Antibody variants against ribosomal protein uL29

The starting design is an antibody Fv that sits against a mostly helical surface of large ribosomal subunit protein uL29. All structures and outcomes here are computed predictions, and none is an experimental measurement.

Target sequence: MSVMDAKEFRELSAAELKQKLRDVRDELFKLKLRASSSPLENPARIRRLRREVAIGETVRTEFLRKQASSGVERTP

Starting design: VH: QVQLVQSGAEVKKPGASVKVSCKAFGYTLTNSYIHWVRQAPGQGLEWVGWIYFNTGNTNYAQKFQGRVTMTRDTSISTAYMELSRLRSDDTAVYYCARLLGLDGDGVIWGQGTMVTVSS VL: DIQMTQSPSSVSASVGDRVTIACRASESVEYDLNWYQQRPGKAPQLLIYAANRLHSGVPSRFSGSGSGTDFTLTINSLQPEDFATYYCQQGYLLPLTFGGGTKLEIK

In silico complex, binder last:
Amino acid sequence: MSVMDAKEFRELSAAELKQKLRDVRDELFKLKLRASSSPLENPARIRRLRREVAIGETVRTEFLRKQASSGVERTP
Amino acid sequence: QVQLVQSGAEVKKPGASVKVSCKAFGYTLTNSYIHWVRQAPGQGLEWVGWIYFNTGNTNYAQKFQGRVTMTRDTSISTAYMELSRLRSDDTAVYYCARLLGLDGDGVIWGQGTMVTVSS
Amino acid sequence: DIQMTQSPSSVSASVGDRVTIACRASESVEYDLNWYQQRPGKAPQLLIYAANRLHSGVPSRFSGSGSGTDFTLTINSLQPEDFATYYCQQGYLLPLTFGGGTKLEIK
């Protein structure tokens, strides 16, 4: 229930976005380590975390590409 | 209407602790970073730290490491900041806030909590 | 830490004047720069976010410009209600930091 959507990611500052992505990636790494020694405990959780990484990286790329246009624009 | 409502003013002696609350109304804090910012009388704004409401993960400004603890209670949409071993130079108004980033349209500041530290 | 330097520290101006406030970051903050207005006894209120975007409800006489390290807040036709202190704030890196403030006094 805690998946951050694109709108929520776009409301983050750069510092918040960096920290959020770091935290999600750390959690995903820990789950992958446990999966290597046994069947996945919660495959839905891994899918949610992968989705959050994908969304967050897309939003991060949007910010980087929009800086040269003198404004911040969102894309779905 | 979205609001952050803080607990009332506090008067403390040096060496004591204070815990300030920040309750959200009309807004779900789940995926929010809640910041704490203070302002000494006649002075500028100083960031104390944040808490990510979903996980409880914190980041504190170095100046407050070891003296500040930020927590939250998800069941009542409330964030807390506790500052220990108070000194007279901790006298300030303490704000909780949701601060905007590159693409946001709402800023929420609490009304502020005056903490006075005197003998 | 990213230091935010505002200038001037205070300014006295007349109604109708154009006022410019500068904010300089010690290293690039890209566009993650906010401007706040604070009236005495009140919490800060957002004016400009993302360096140059006007917050909803803020009069169009306010504008922001800049990127990277150099930023400007401009008030094009100063009004009596603009008496306040103005702060810039970067959200690019922790710790979040604010400029020292600019007190605007109306003659």

HC and LC mark the antibody's heavy and light chains, and numbering runs sequentially along each chain. HC Asn31, Tyr33, His35, Trp50 and Tyr52 cover the target between Met4 and Lys20, while CDR-H3 reaches target Arg10, Glu11 and Phe63. The light chain meets target Ala15, Gln67 and Ser70. Each variant is built on and compared with the current lead, initially this design.

Variant 1. Problem: HC Gly104, in CDR-H3, has no stable contact with the target. What does HC Gly104Ser do? Solution: It is predicted to be harmless but no better, so the current lead stays. Serine also finds no partner, which may explain the tolerance, although LC Tyr92 now rests against target Lys18.

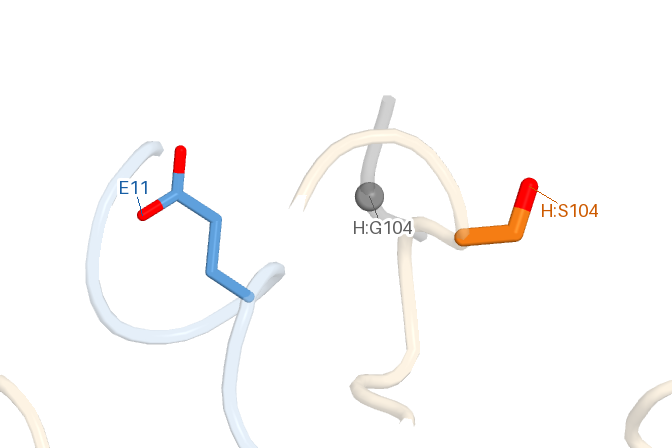
HC Gly104Ser is shown with target Glu11, with the old residue in gray, the new in orange and the target's in blue. In every panel, a dashed line is a polar contact in that particular model; the text goes by what most predictions agree on, which may be fewer bonds.

Variant 2. Problem: HC Tyr33, in CDR-H1, lies against target Leu12 and Glu16 and hydrogen-bonds to the backbone of target Lys20. LC Glu30, in CDR-L1, grazes target Gln67. How does HC Tyr33His + LC Glu30Gln fare? Solution: The pair is computed to be highly unfavorable and is dropped. No reliable binding arrangement emerges. Histidine may be too small to replace tyrosine, but the two changes are not separated.

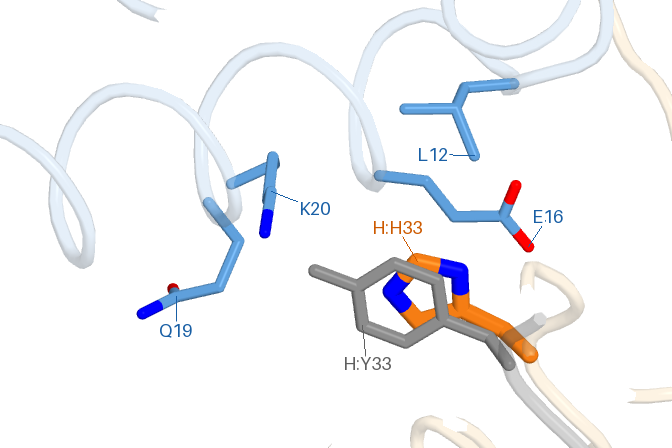
HC Tyr33His is shown with target Leu12, Glu16, Gln19 and Lys20.

Variant 3. Problem: LC Asn52, in CDR-L2, hydrogen-bonds to the backbone of target Ser70. What follows from LC Asn52Asp? Solution: The computed effect is neutral, and asparagine stays. Aspartate makes no lasting contact, suggesting that this bond contributes little.

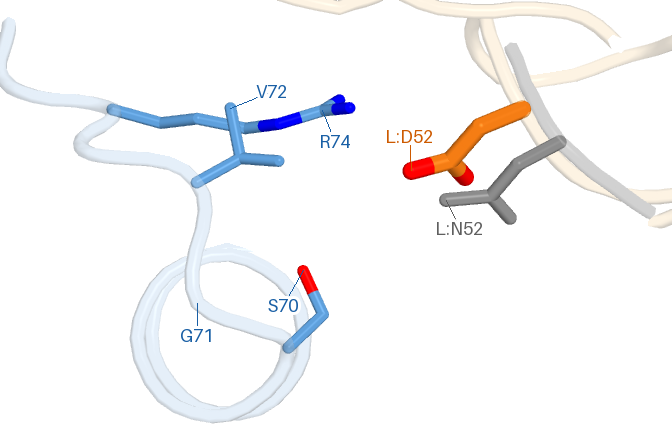
LC Asn52Asp appears with target Ser70, Gly71, Val72 and Arg74.

Variant 4. Problem: HC His35, in CDR-H1, hydrogen-bonds to target Glu16. What is the effect of HC His35Arg? Solution: It is predicted to be very harmful and is discarded. The antibody can no longer be placed with confidence. Arginine could pair with glutamate in principle, but is probably too long for this site.

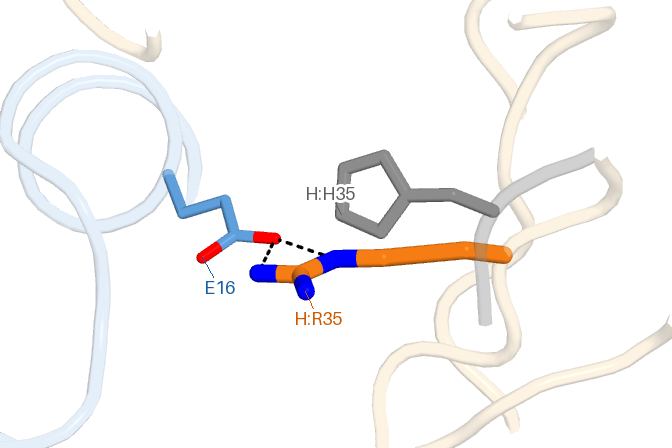
HC His35Arg is shown with target Glu16.

Variant 5. Problem: HC Tyr52, in CDR-H2, rests on target Met4 and Lys20 and hydrogen-bonds to that lysine. What does HC Tyr52Phe do? Solution: The change is predicted to be harmless, without gain, and is not kept. Phenylalanine touches both residues, so the hydroxyl seems dispensable. Elsewhere, HC Arg98 settles against target Glu11 and LC Asp32 against target Ala14.

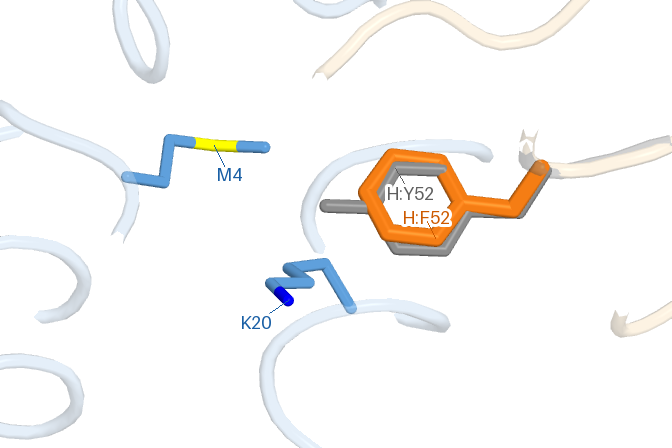
HC Tyr52Phe appears with target Met4 and Lys20.

Variant 6. Problem: HC Tyr33 contacts target Leu12, Glu16 and Lys20, while LC Tyr92, in CDR-L3, brushes target Ala15 and Lys18. How does HC Tyr33His + LC Tyr92Val compare? Solution: Computed to be strongly unfavorable, it is set aside. The modelled complex is too uncertain to read. The histidine shared with variant 2 is the likely cause, though neither variant isolates it.

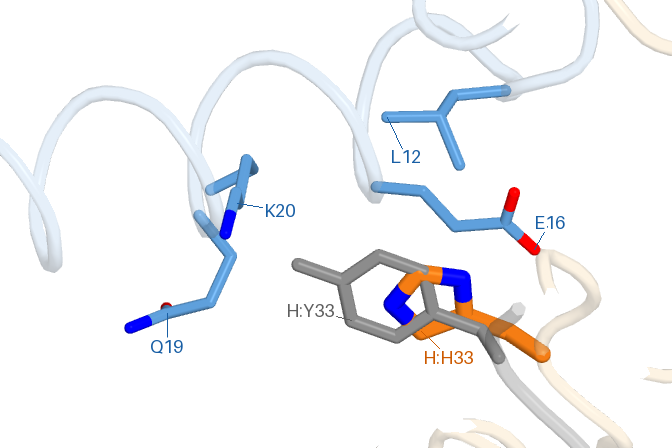
HC Tyr33His is drawn with target Leu12, Glu16, Gln19 and Lys20.

Variant 7. Problem: The ring of HC Tyr33 lies on target Leu12 and Glu16. What happens with HC Tyr33Arg? Solution: This is predicted to be very harmful, and tyrosine remains. No dependable placement is found. A flexible, charged side chain probably cannot reproduce the ring's packing, even with a glutamate nearby.

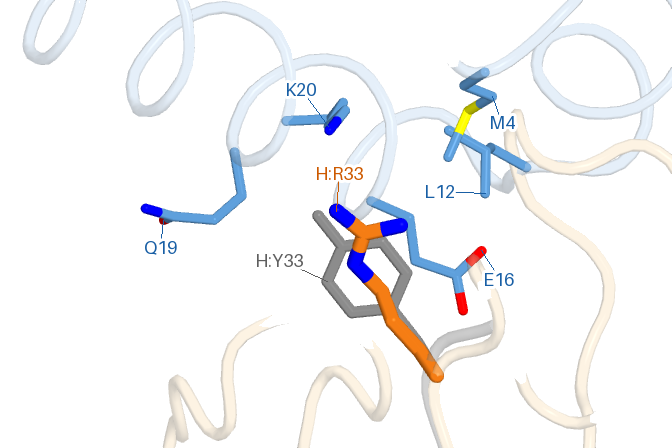
HC Tyr33Arg is overlaid on the current lead's pose with target Met4, Leu12, Glu16, Gln19 and Lys20.

Variant 8. Problem: HC Asp105, in CDR-H3, has no stable contact with the target. What does HC Asp105Glu do? Solution: It is computed to be highly favorable, and the variant becomes the current lead. Glutamate has no lasting target partner either, so contacts do not explain the gain. Carrying the same charge one carbon farther out might influence the loop's shape.

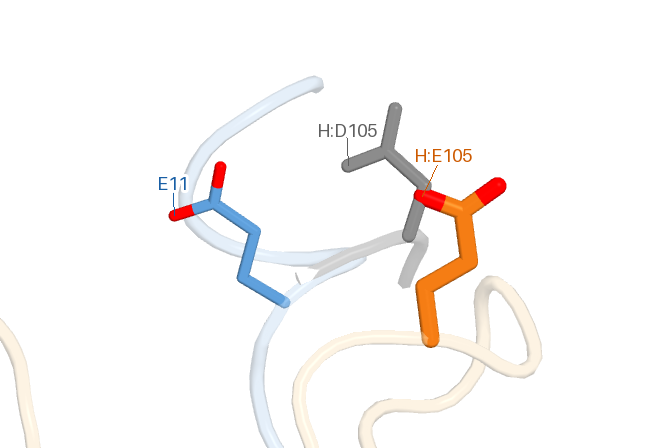
HC Asp105Glu is shown with target Glu11.

Variant 9. Problem: HC Gly56, in CDR-H2, has no regular target partner, and LC Leu93, in CDR-L3, grazes target Lys18. How does HC Gly56Ala + LC Leu93Asp fare? Solution: The pair is predicted to be neutral and is not adopted. Alanine gains no partner and aspartate only brushes the lysine, so both sites appear peripheral. HC Asp103 also comes near the like charge of target Glu11.

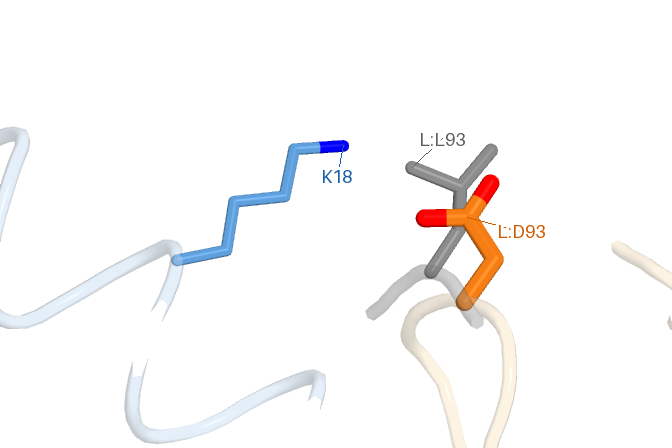
LC Leu93Asp is shown with target Lys18.

Variant 10. Problem: With LC Leu93 still lightly touching target Lys18, what does LC Leu93Asp do alone? Solution: It too is computed to be neutral, leaving the current lead in place. Aspartate forms no lasting contact. An opposite charge nearby apparently does not guarantee a salt bridge.

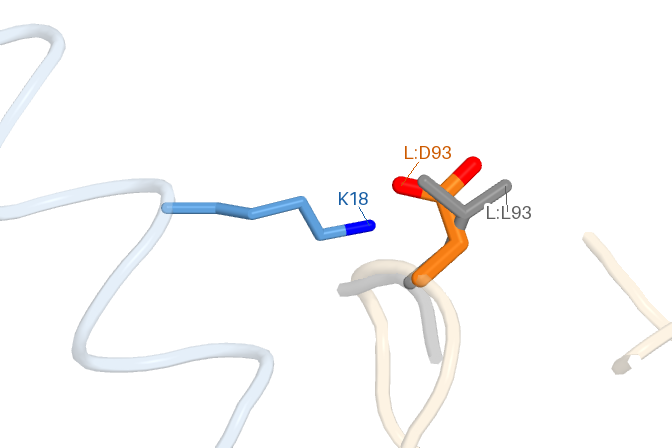
LC Leu93Asp appears with target Lys18.

Variant 11. Problem: In the current lead, HC Tyr33 rests on target Leu12 and Glu16. What follows from HC Tyr33Ser? Solution: The change is predicted to be severely harmful and is rejected. The complex has no trustworthy arrangement. Serine retains a hydroxyl, so the missing ring and its reach probably account for the loss.

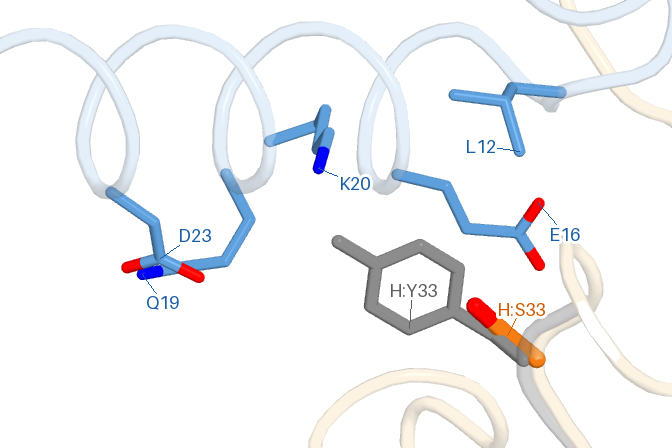
HC Tyr33Ser is overlaid on the current lead's pose with target Leu12, Glu16, Gln19, Lys20 and Asp23.

Variant 12. Problem: HC Tyr52 touches and hydrogen-bonds to target Lys20, while LC Leu94, in CDR-L3, has no stable target contact. How does HC Tyr52Asp + LC Leu94Ala compare? Solution: The pair is computed to be favorable, and both changes join the current lead. Aspartate forms a salt bridge with target Lys20, despite the like charge of target Asp23 nearby, and alanine brushes target Ala15. HC Tyr33 now leans on target Lys20 and HC Asn57 hydrogen-bonds to target Asp23, while HC Arg98 loses its salt bridge to target Glu11. The new charge pair may help, but neither change can be credited alone.

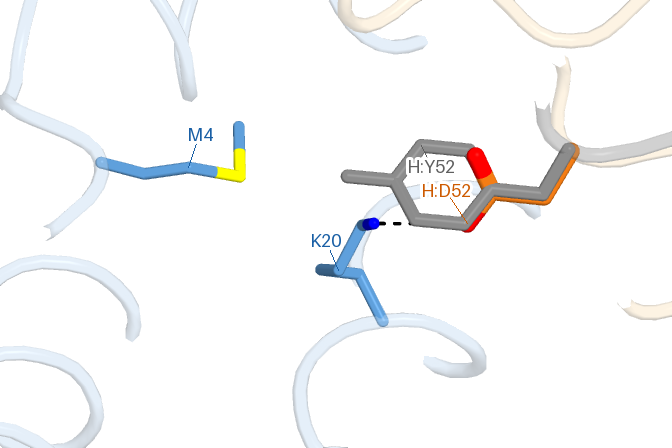
HC Tyr52Asp is shown with target Met4 and Lys20.

Variant 13. Problem: HC Asp52 pairs with target Lys20 and sits near target Asp23. What does HC Asp52Trp do? Solution: Predicted to be harmless but no better, it is not kept. Tryptophan spreads over target Met4, Leu12 and Lys20. The HC Arg98 salt bridge returns, the new contacts of HC Tyr33 and Asn57 disappear, and HC Asp103 nears target Glu11. Broader packing may offset the lost charge pair, or the position may simply be permissive.

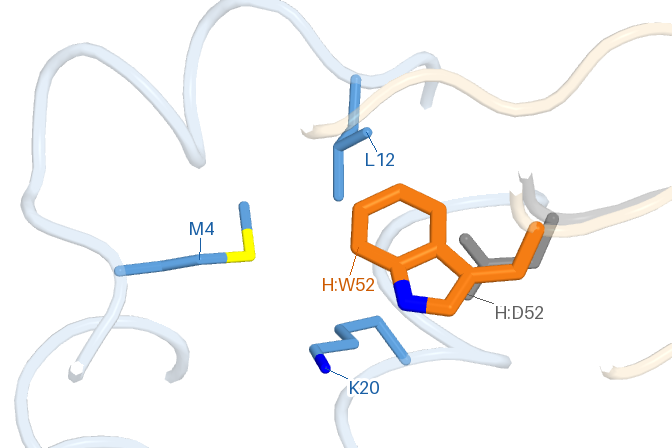
HC Asp52Trp appears with target Met4, Leu12 and Lys20.

Variant 14. Problem: HC Tyr33 lies against target Leu12, Glu16 and Lys20, and LC Tyr31, in CDR-L1, against target Gln67. What happens with HC Tyr33His + LC Tyr31Arg? Solution: The combination is computed to be unfavorable and is dropped. Histidine retains only target Glu16, arginine still meets target Gln67, and LC Asp32 gains contact with target Phe63. Reduced packing at HC position 33 would fit the earlier variants, though the arginine may contribute.

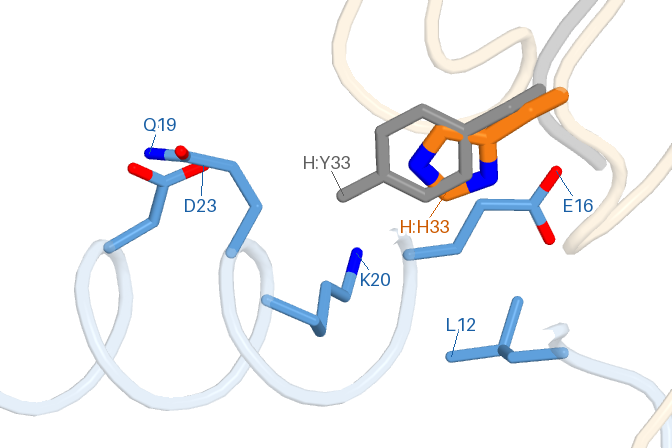
HC Tyr33His is shown with target Leu12, Glu16, Gln19, Lys20 and Asp23.

Variant 15. Problem: HC Leu100, in CDR-H3, just grazes target Ser13. What is the effect of HC Leu100Pro? Solution: It is predicted to be helpful and enters the current lead. Proline touches that serine just as lightly, but LC Tyr31 gains packing against target Phe63 and Leu64, and LC Asn52 hydrogen-bonds to target Gln67. HC Asn57 loses target Asp23, and HC Leu102 loses target Ser13. Proline restricts the backbone and may hold the loop in a shape that seats the light chain better.

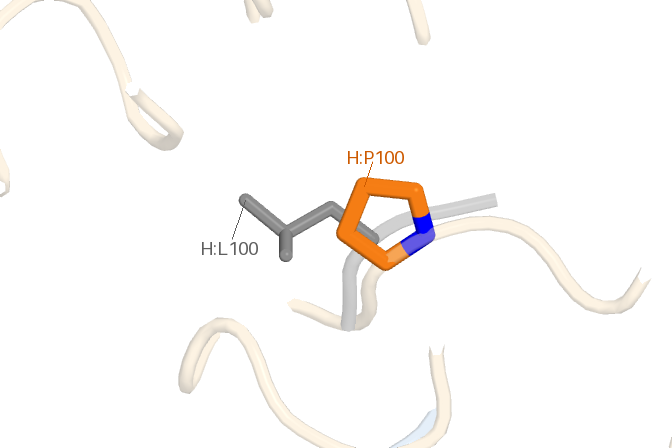
HC Leu100Pro is shown with no target residue close enough to draw.

Variant 16. Problem: HC Asp103, in CDR-H3, rests on target Arg10, and their backbones share a hydrogen bond. LC Ala50, in CDR-L2, touches target Phe63 and makes a backbone hydrogen bond to target Gln67. How does HC Asp103Lys + LC Ala50Ile fare? Solution: The pair is predicted to be harmful and is discarded. Lysine leaves target Arg10 and approaches the like charge of target Lys66, while isoleucine lies against target Phe63 and Gln67. HC Leu102 loses contacts with target Leu12 and Ala14, as does LC Glu30 with target Leu64, although HC Tyr33, Asn57 and Arg98 regain polar contacts. Repulsion or added bulk could each be responsible.

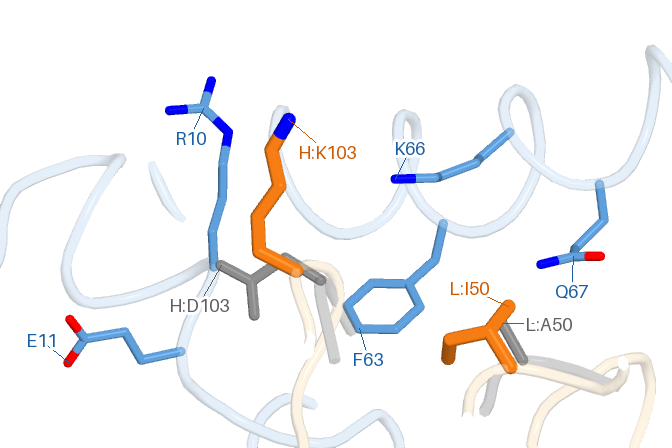
HC Asp103Lys + LC Ala50Ile is shown with target Arg10, Glu11, Phe63, Lys66 and Gln67.

The best design overall is variant 15, carrying HC Tyr52Asp + HC Leu100Pro + HC Asp105Glu + LC Leu94Ala. It is computed to be far more favorable than the start, with a confidently predicted interface.

Final design: VH: QVQLVQSGAEVKKPGASVKVSCKAFGYTLTNSYIHWVRQAPGQGLEWVGWIDFNTGNTNYAQKFQGRVTMTRDTSISTAYMELSRLRSDDTAVYYCARLPGLDGEGVIWGQGTMVTVSS VL: DIQMTQSPSSVSASVGDRVTIACRASESVEYDLNWYQQRPGKAPQLLIYAANRLHSGVPSRFSGSGSGTDFTLTINSLQPEDFATYYCQQGYLAPLTFGGGTKLEIK

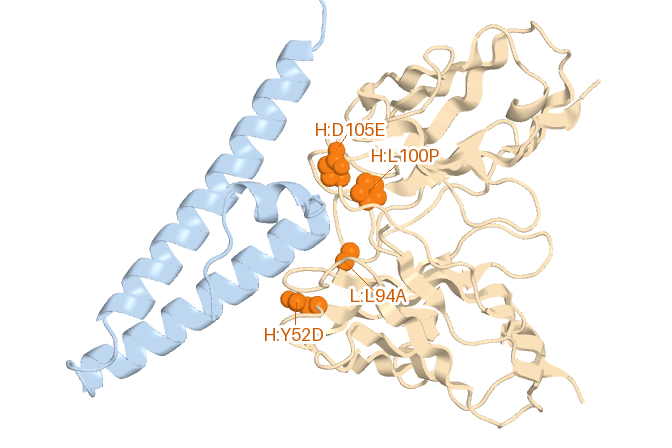
The whole final complex shows the target in pale blue, the antibody in pale orange and the side chains that differ from the start as orange spheres.

Against this target, the predictions favor tyrosine at HC position 33, covering target Leu12, Glu16 and Lys20, and histidine at HC position 35, hydrogen-bonded to target Glu16. HC position 52 accepts either an acid or an aromatic ring facing target Lys20. In CDR-H3, they favor HC Glu105 strongly and HC Pro100 as well, possibly through loop shape.

The modelled interface also rests on HC Trp50 against target Ala15, Glu16 and Gln19, backbone bonds from HC Leu102 and Asp103 to target Arg10, and backbone bonds from LC Gly91 and Tyr92 to target Ala15. The ring of LC Tyr31 covers the patch around target Phe63, and the acids LC Glu30 and Asp32 pair with target Arg60. None of these antibody residues is tested alone.

The predictions argue against arginine or serine at HC position 33, probably histidine there too, and arginine at HC position 35. They also disfavor combining lysine at HC position 103 with isoleucine at LC position 50.